# Editing a minibinder against a bacterial TfoX/Sxy family protein

The target, a bacterial TfoX/Sxy family protein: MSLNQDILDYYTDRLSLLGKINVKRMFGGAGFYLNGRMFALTDGETVYLKGDEQNRARFESRKMEQFAPFDDKPEMRMHYYSLSSEDLEDDDALRELGMLAVEAANRAAAKKKSSPTKRANTRK

The starting minibinder: MSEEEKKEEKYFKEVIKELLRLIKEYEDEIDDEKYDILVDFFFVLLKLRFTISAEEAIKYLRKFFKIMLKR

Folding the sequences together gives this model.
């Protein structure tokens, strides 16, 4: 189960700078949700922030490494970027980097609603 | 269609077929959030289509299902 509930509570408290957080257990750790959209996850040691094409360059410039669930296949990297303990403790860094992840989650949700087909051939 | 495009299409078809089979097998345990993460991992496997075989991708897809459902 959870590595440590105190650590999970700590992560949840820090991430609450971004808004009201819901937590759901998965991966032997947890996922963190804002408005029903997952924007971060933890394996109990590290918090990983959701990335996409728009925020990837910013995360890479801070040398944030991607989550790789399989030790023997480090090339299977997911679009979640490690948040350093230093940045997690820094309100300004957490607010900036965390909001980039929240915006990526919002963009992913918007894509699902707006574009499974081009049903509106009406204009252009 | 080129031979490379045919190989990519076959890889895609085999991996998505297994993804759908796993979703059906575990449908009572997969909510919307887990589905989103599975789609993310599926795209990771698509990016590796020139690096790993379809059989290897399917093996890790099955492993991913197992760890994702781990409490």

All structures and outcomes here were computed rather than measured, with each design judged at its predicted interface.

## D36G and F64Y

In the starting binder, D36 formed a salt bridge with the target's K112, while F64 sat against target F27, P69, F70 and M78. Honestly, the D36G/F64Y mutant looked like a big step backward in the predictions.

It had no reliable bound pose, so the starting design remained the parent sequence. Glycine removes the charge and tends to loosen a helix, while tyrosine brings a hydroxyl into oily surroundings. Either could have been responsible.

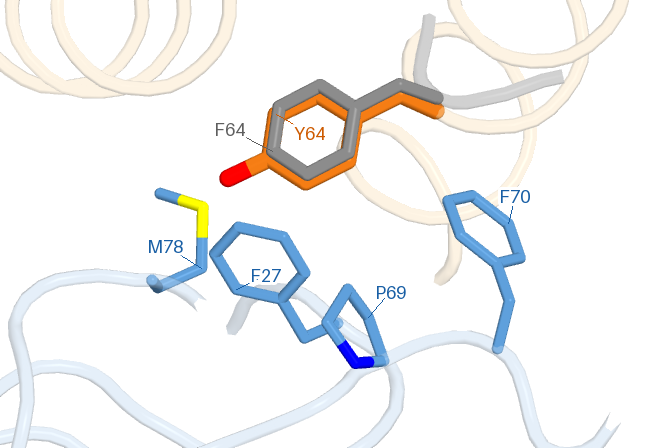
F64Y near target F27, P69, F70 and M78, with the old side chain in gray, the new one in orange and target residues in blue. Each close-up shows one of several predicted models, with close polar atoms joined by dashes; some don't hold up in repeat predictions, and the text doesn't count them.

## I37Q

The binder's I37 rested on the target's F27 and M38. Here I37Q lowered predicted binding, and the edit was dropped.

Glutamine kept F27 and hydrogen-bonded to target Y80, but lost M38. Binder K70 also lost its backbone hydrogen bond to F27. A polar amide was probably a poor trade for a hydrocarbon side chain in this greasy spot, even with a bonding partner available.

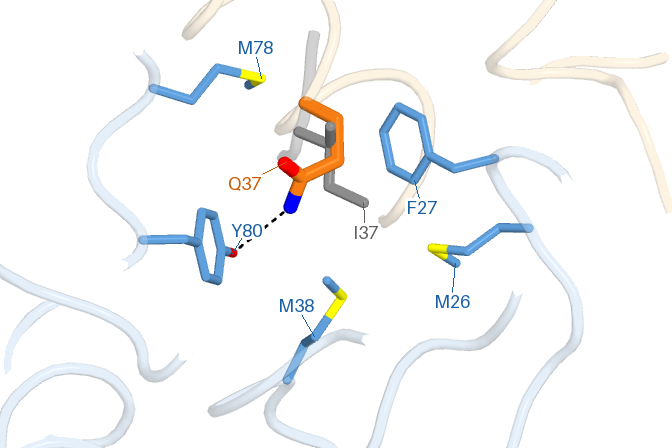
I37Q among target M26, F27, M38, M78 and Y80.

## D40E and I67K

Binder D40 made a salt bridge with target K50, and binder I67 lay against target F27 and F70. The D40E/I67K mutant was expected to bind more avidly than the parent sequence, and took its place.

E40 gave up K50 to lie along target M78 and H79, hydrogen-bonding to the H79 backbone. K67 touched target P69 and made a backbone-to-backbone hydrogen bond with F27. Both positions seem to have found a different fit, but the gain can't be assigned to either edit.

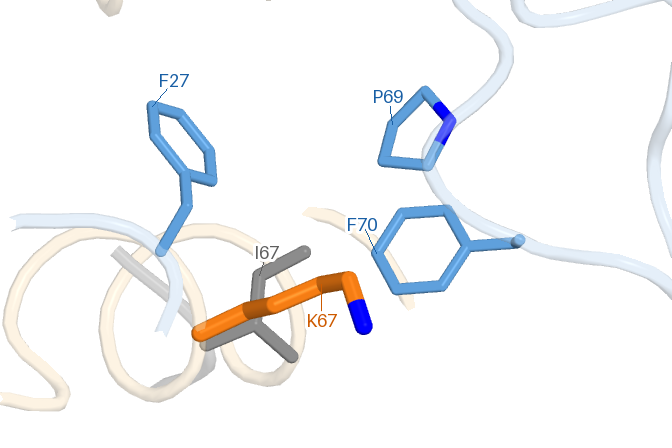
I67K beside target F27, P69 and F70.

## F41H and L48Y

The binder's F41 nestled against target F70, M76 and M78, while its L48 touched target E75 and M76. Honestly, the modelled F41H/L48Y mutant looked like a major setback.

No dependable complex emerged, and both edits were discarded. Histidine is smaller and more polar than phenylalanine, probably a poor match for methionines and an aromatic ring. The bulkier tyrosine might also have crowded the interface.

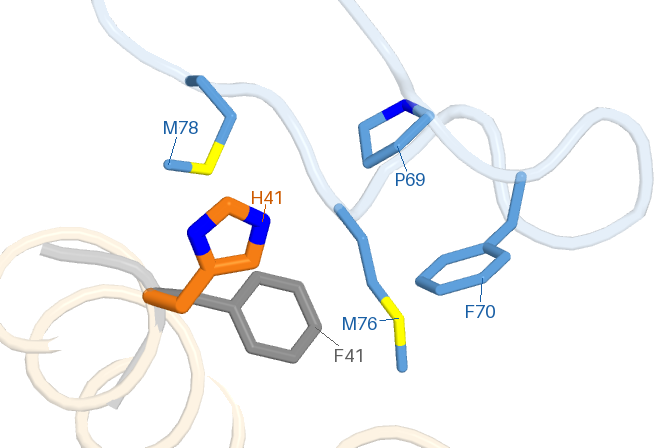
F41H near target P69, F70, M76 and M78, with the variant overlaid on the parent sequence's pose.

## E33D and E40Q

Binder E33 contacted the target's Y33 and M38, and binder E40 lay along target M78 and H79. Here E33D and E40Q kept predicted binding steady, and neither was adopted.

The shorter D33 held on to Y33 but no longer reached M38. Q40 reproduced the glutamate's contacts, including the hydrogen bond to the H79 backbone, suggesting that position 40 didn't need a negative charge.

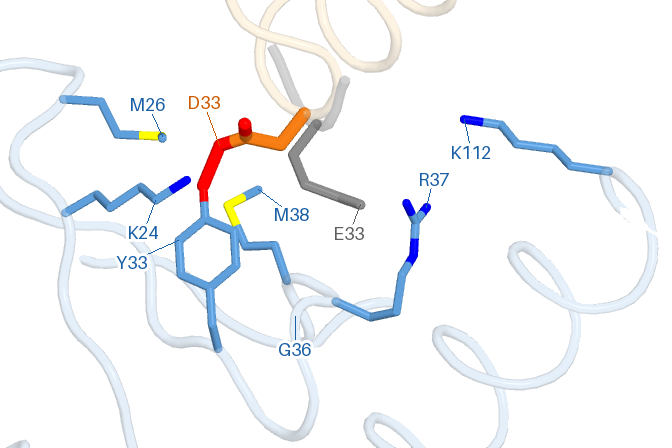
E33D with target K24, M26, Y33, G36, R37, M38 and K112.

## I37L

This variant swapped the binder's I37, which touched target F27 and M38, for its isomer leucine. The I37L mutant was predicted to bind about as well as the parent sequence, which stayed in place.

Leucine kept both contacts and added target Y80. Unlike glutamine, it preserved the position's hydrophobic character, which likely mattered more than where the side chain branched.

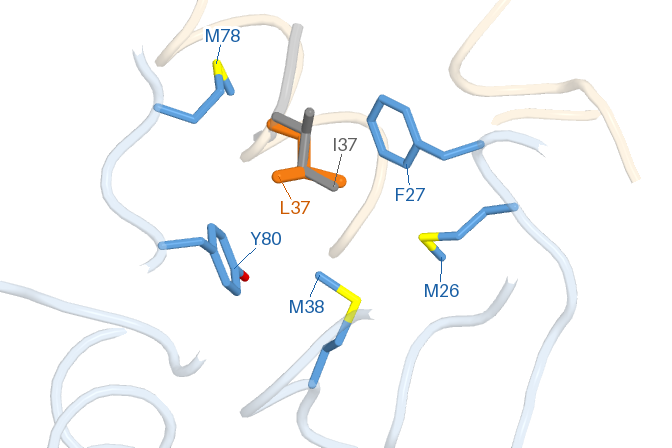
I37L surrounded by target M26, F27, M38, M78 and Y80.

## K34Q

The binder's K34 leaned on the target's M26. Honestly, the K34Q mutant looked like an improvement in the model, and it became the parent sequence.

Glutamine kept M26 while also touching and hydrogen-bonding to target K24. Nearby, binder D31 gained a hydrogen bond to target Y33, and binder E33 gained one to the target's M38 backbone. Replacing a positive charge near K24 with a neutral amide plausibly removed repulsion and let this polar cluster settle.

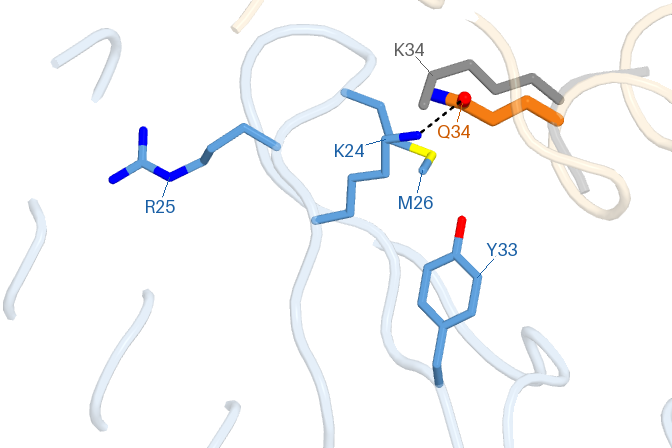
K34Q next to target K24, R25, M26 and Y33.

## D36N and E56F

Both original binder residues formed salt bridges, D36 with target K112 and E56 with target K73. Here D36N and E56F sharply lowered predicted binding, and both were dropped.

The variant could not be placed on the target with confidence. Asparagine keeps aspartate's shape without its charge, and phenylalanine offers a lysine no opposite charge either. Losing the ion pairs is a plausible cause, though their separate weights are unknown.

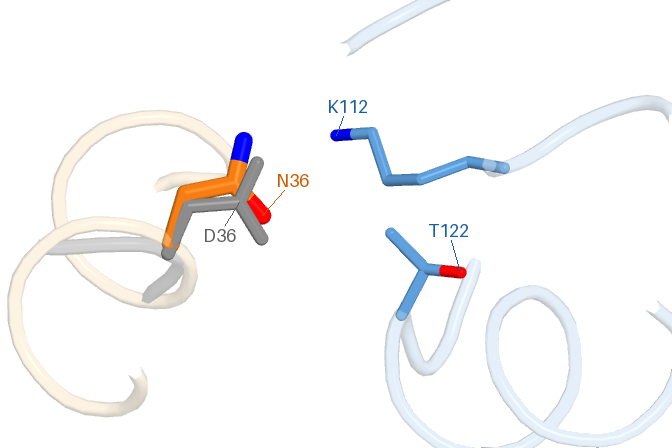
D36N near target K112 and T122, with the variant superimposed on the parent sequence's pose.

## Y35R and I37L

Binder Y35 had no consistent contact with the target, while I37 now touched target M38 and Y80. The Y35R/I37L mutant was expected to bind more avidly than the parent sequence, and both edits were carried forward.

L37 spanned target F27, M38 and Y80, but R35 made no lasting contact. Since I37L alone had been neutral in an earlier background, the gain might reflect an indirect effect of arginine, or leucine fitting better alongside Q34. The contacts don't settle it.

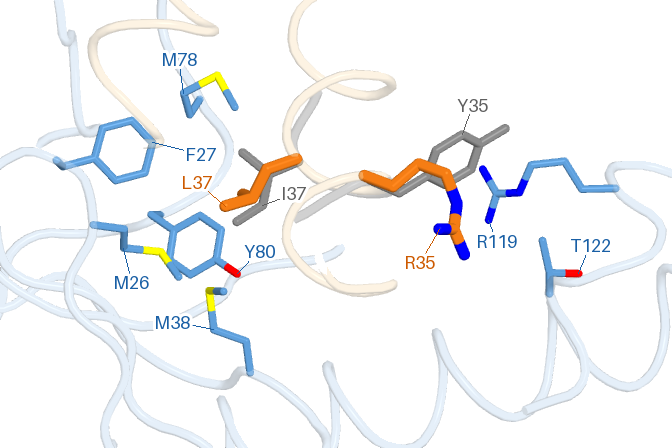
I37L and Y35R, shown with target M26, F27, M38, M78, Y80, R119 and T122.

## D31A and F41L

Binder D31 formed a salt bridge with target K24 and a hydrogen bond with target Y33. Binder F41 sat against target F70, M76 and M78. Honestly, the D31A/F41L mutant looked far weaker in the predictions, and it was set aside.

A31 made no stable contact, and L41 lost M76. Binder E33 also lost its links to target R37, K112 and the M38 backbone. New polar contacts elsewhere apparently couldn't offset a disrupted polar cluster, a smaller hydrophobic side chain, or both.

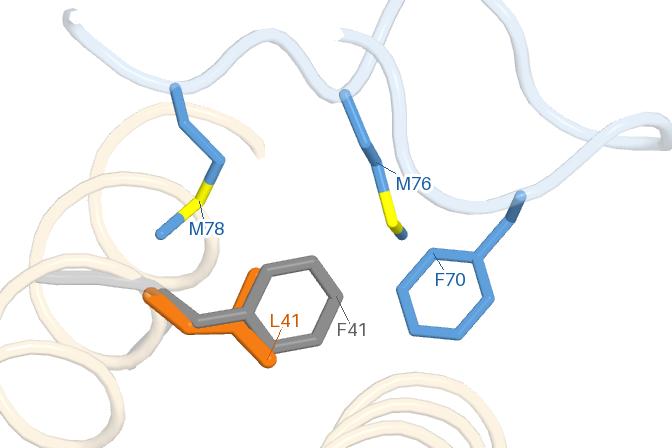
F41L against target F70, M76 and M78.

## D31V and Y60M

This variant paired another replacement of D31, the partner of target K24 and Y33, with an edit at binder Y60. That tyrosine lay across target F70, D72, K73 and M76 and hydrogen-bonded to D72. Here D31V and Y60M greatly lowered predicted binding, so neither was kept.

V31 merely rested on K24, and M60 lost D72. Binder E33 and Q34 shed hydrogen bonds too. Neither new side chain has a comparable polar group, which probably explains the loss, though the blame can't be divided.

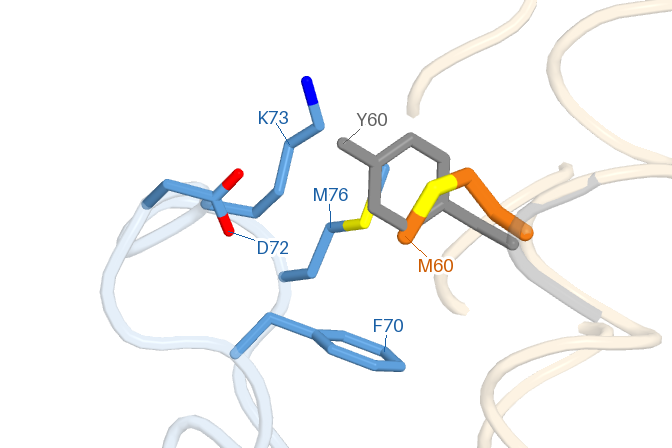
Y60M beside target F70, D72, K73 and M76.

## E40S

The binder's E40 touched target M78 and H79 and hydrogen-bonded to the H79 backbone. The E40S mutant was predicted to bind much as the parent sequence did, so glutamate stayed.

Serine only grazed M78, and the hydrogen bond disappeared. Those contacts evidently contributed little on balance, which argues against reading too much into them in the earlier D40E/I67K gain.

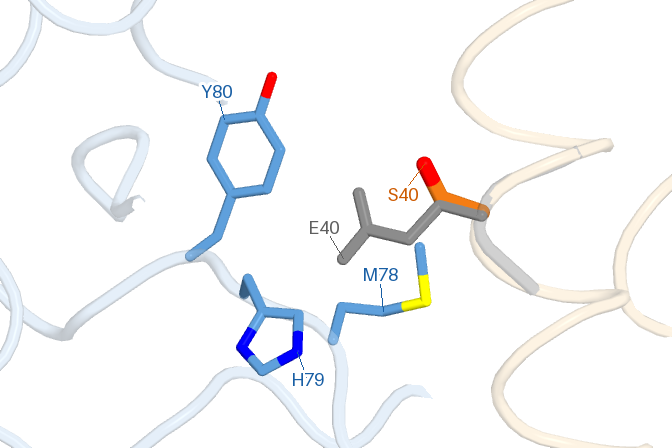
E40S near target M78, H79 and Y80.

## D36P and E56H

Binder D36 and E56 were still paired with target K112 and K73, respectively. Honestly, the computed D36P/E56H mutant looked like a long step backward, and it went no further.

P36 just brushed K112, H56 had no regular partner, and binder E33 slipped off target M38. Both salt bridges were gone, as with D36N/E56F. Proline may have added trouble by distorting the helix, since it cannot donate a backbone hydrogen bond.

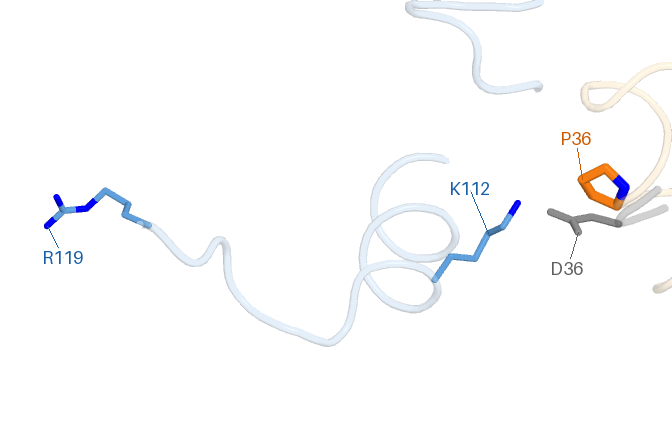
D36P with target K112 and R119.

## K70M

The binder's K70, in its C-terminal loop, touched target G28 and made backbone-to-backbone hydrogen bonds with F27 and G28. Here K70M kept predicted binding steady and was not adopted.

Methionine made the same contacts. Because those bonds use main-chain atoms, the side chain was probably fairly free to vary.

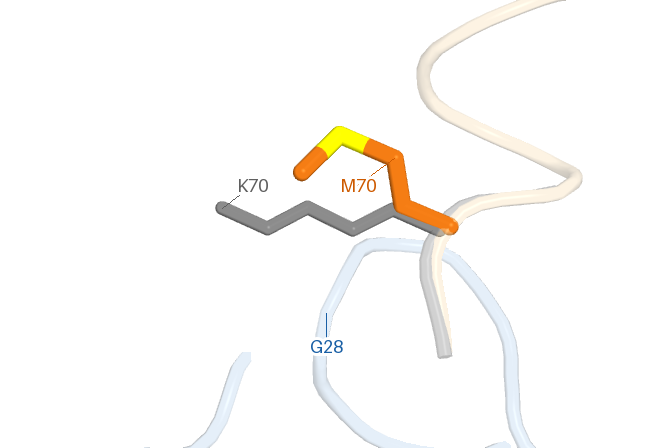
K70M next to target G28.

## D32S and M68E

Binder D32 only skimmed target K112, while binder M68 sat against target F27 and shared a backbone hydrogen bond with it. The D32S/M68E mutant was expected to bind far less avidly than the parent sequence, and was discarded.

S32 made only glancing contact with target K112 and K124. E68 lay against target M26 and F27 without the backbone bond, and binder Q34 lost target K24. A carboxylate beside those hydrophobic residues is the likelier culprit, although D32S wasn't tested separately.

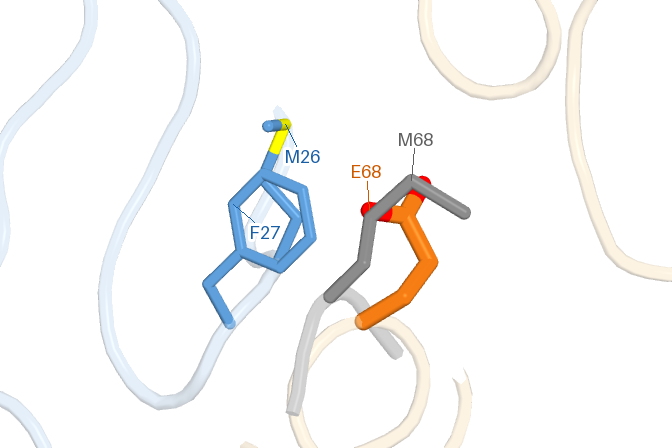
M68E against target M26 and F27.

## E40H

Histidine replaced the binder's E40, the neighbor of target M78 and H79. Honestly, the E40H mutant looked like a wash in the model, leaving the parent sequence unchanged.

H40 kept both contacts and the hydrogen bond to the H79 backbone. Taken with glutamine and serine, this suggested a position tolerant of quite different polar side chains.

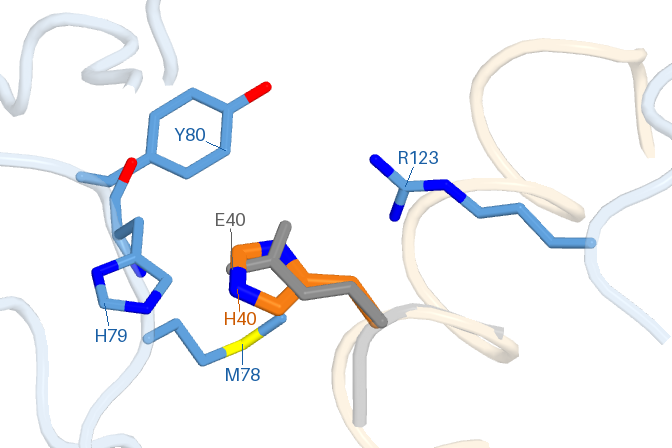
E40H among target M78, H79, Y80 and R123.

## K63L and K70Q

Binder K63 rested on the target's F70, and binder K70 held target F27 and G28 through its backbone. Here K63L and K70Q left predicted binding about level, and neither was retained.

Both replacements preserved the contacts. Leucine could presumably stand in for lysine's hydrocarbon stem against the ring, while glutamine offered the same backbone groups at position 70.

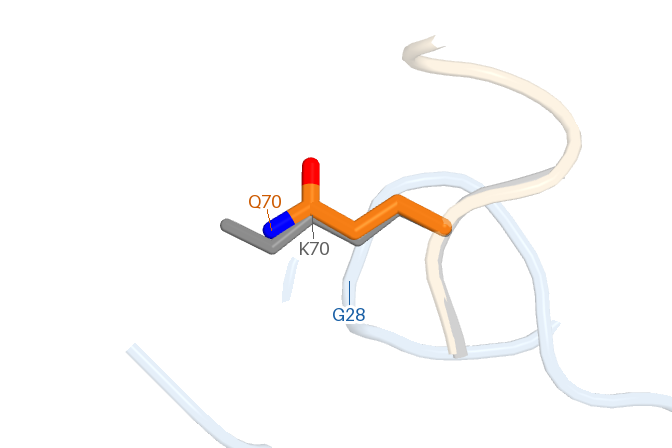
K70Q beside target G28.

## E33R and K63E

Binder E33 touched target Y33, R37 and M38, hydrogen-bonded to the M38 backbone and formed a salt bridge with K112. Binder K63 lay on target F70. The E33R/K63E mutant was predicted to bind less avidly than the parent sequence, and was dropped.

R33 touched only target Y33 and G36, while binder D31 and Q34 lost hydrogen bonds. E63 still contacted F70. A positive charge near the target's R37 and K112 may have unsettled the polar cluster, but K63E could also have contributed.

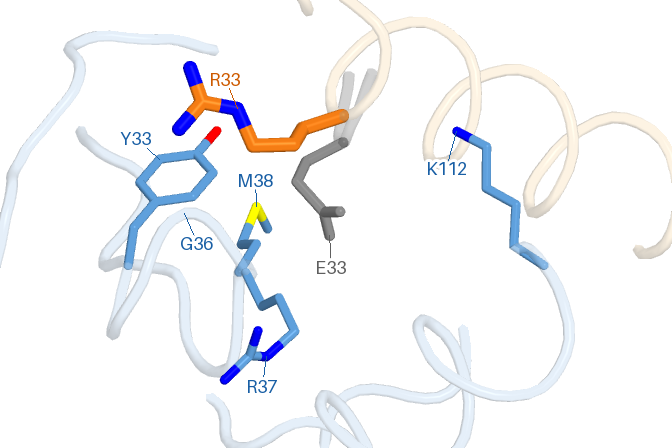
E33R near target Y33, G36, R37, M38 and K112.

## The resulting design

The best design overall carried K34Q, Y35R, I37L, D40E and I67K. It had a confidently modelled interface and was predicted to bind far better than the starting binder.

Its sequence: MSEEEKKEEKYFKEVIKELLRLIKEYEDEIDDEQRDLLVEFFFVLLKLRFTISAEEAIKYLRKFFKKMLKR

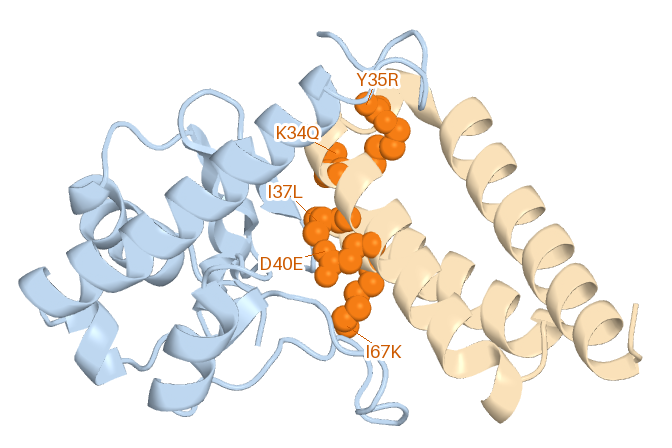
The final complex, with the target in pale blue, the binder in pale orange and side chains that differ from the start as orange spheres.

## What this target wants from a binder

The predictions favor a hydrophobic center covering the target's F27, M38, F70, M76 and M78. On the binder, that means leucine or isoleucine at 37, phenylalanine at 41 and 64, and nonpolar side chains at 44, 45, 48 and 68. Y60 adds both a ring and a hydrogen bond to target D72.

Around that center, they favor acids facing the target's lysines: binder D31 for K24, E33 and D36 for K112, and E56 for K73. Glutamine at 34, hydrogen-bonding to K24, was the only edit to improve predicted binding on its own.

Binder position 40 accepted varied polar residues, and 63 accepted leucine. Positions 67, 68 and 70 held the target's F27–G28 loop through backbone bonds, with the side chain at 70 mattering little.

The predictions argue against putting polar or charged groups into the hydrophobic center, shrinking its aromatic residues, removing the acids at 31, 36 and 56, placing a positive charge at 33 or 34, or using glycine or proline at helical position 36. Apart from the lessons of I37Q and K34Q, these warnings rest on paired edits, so each position's share remains uncertain.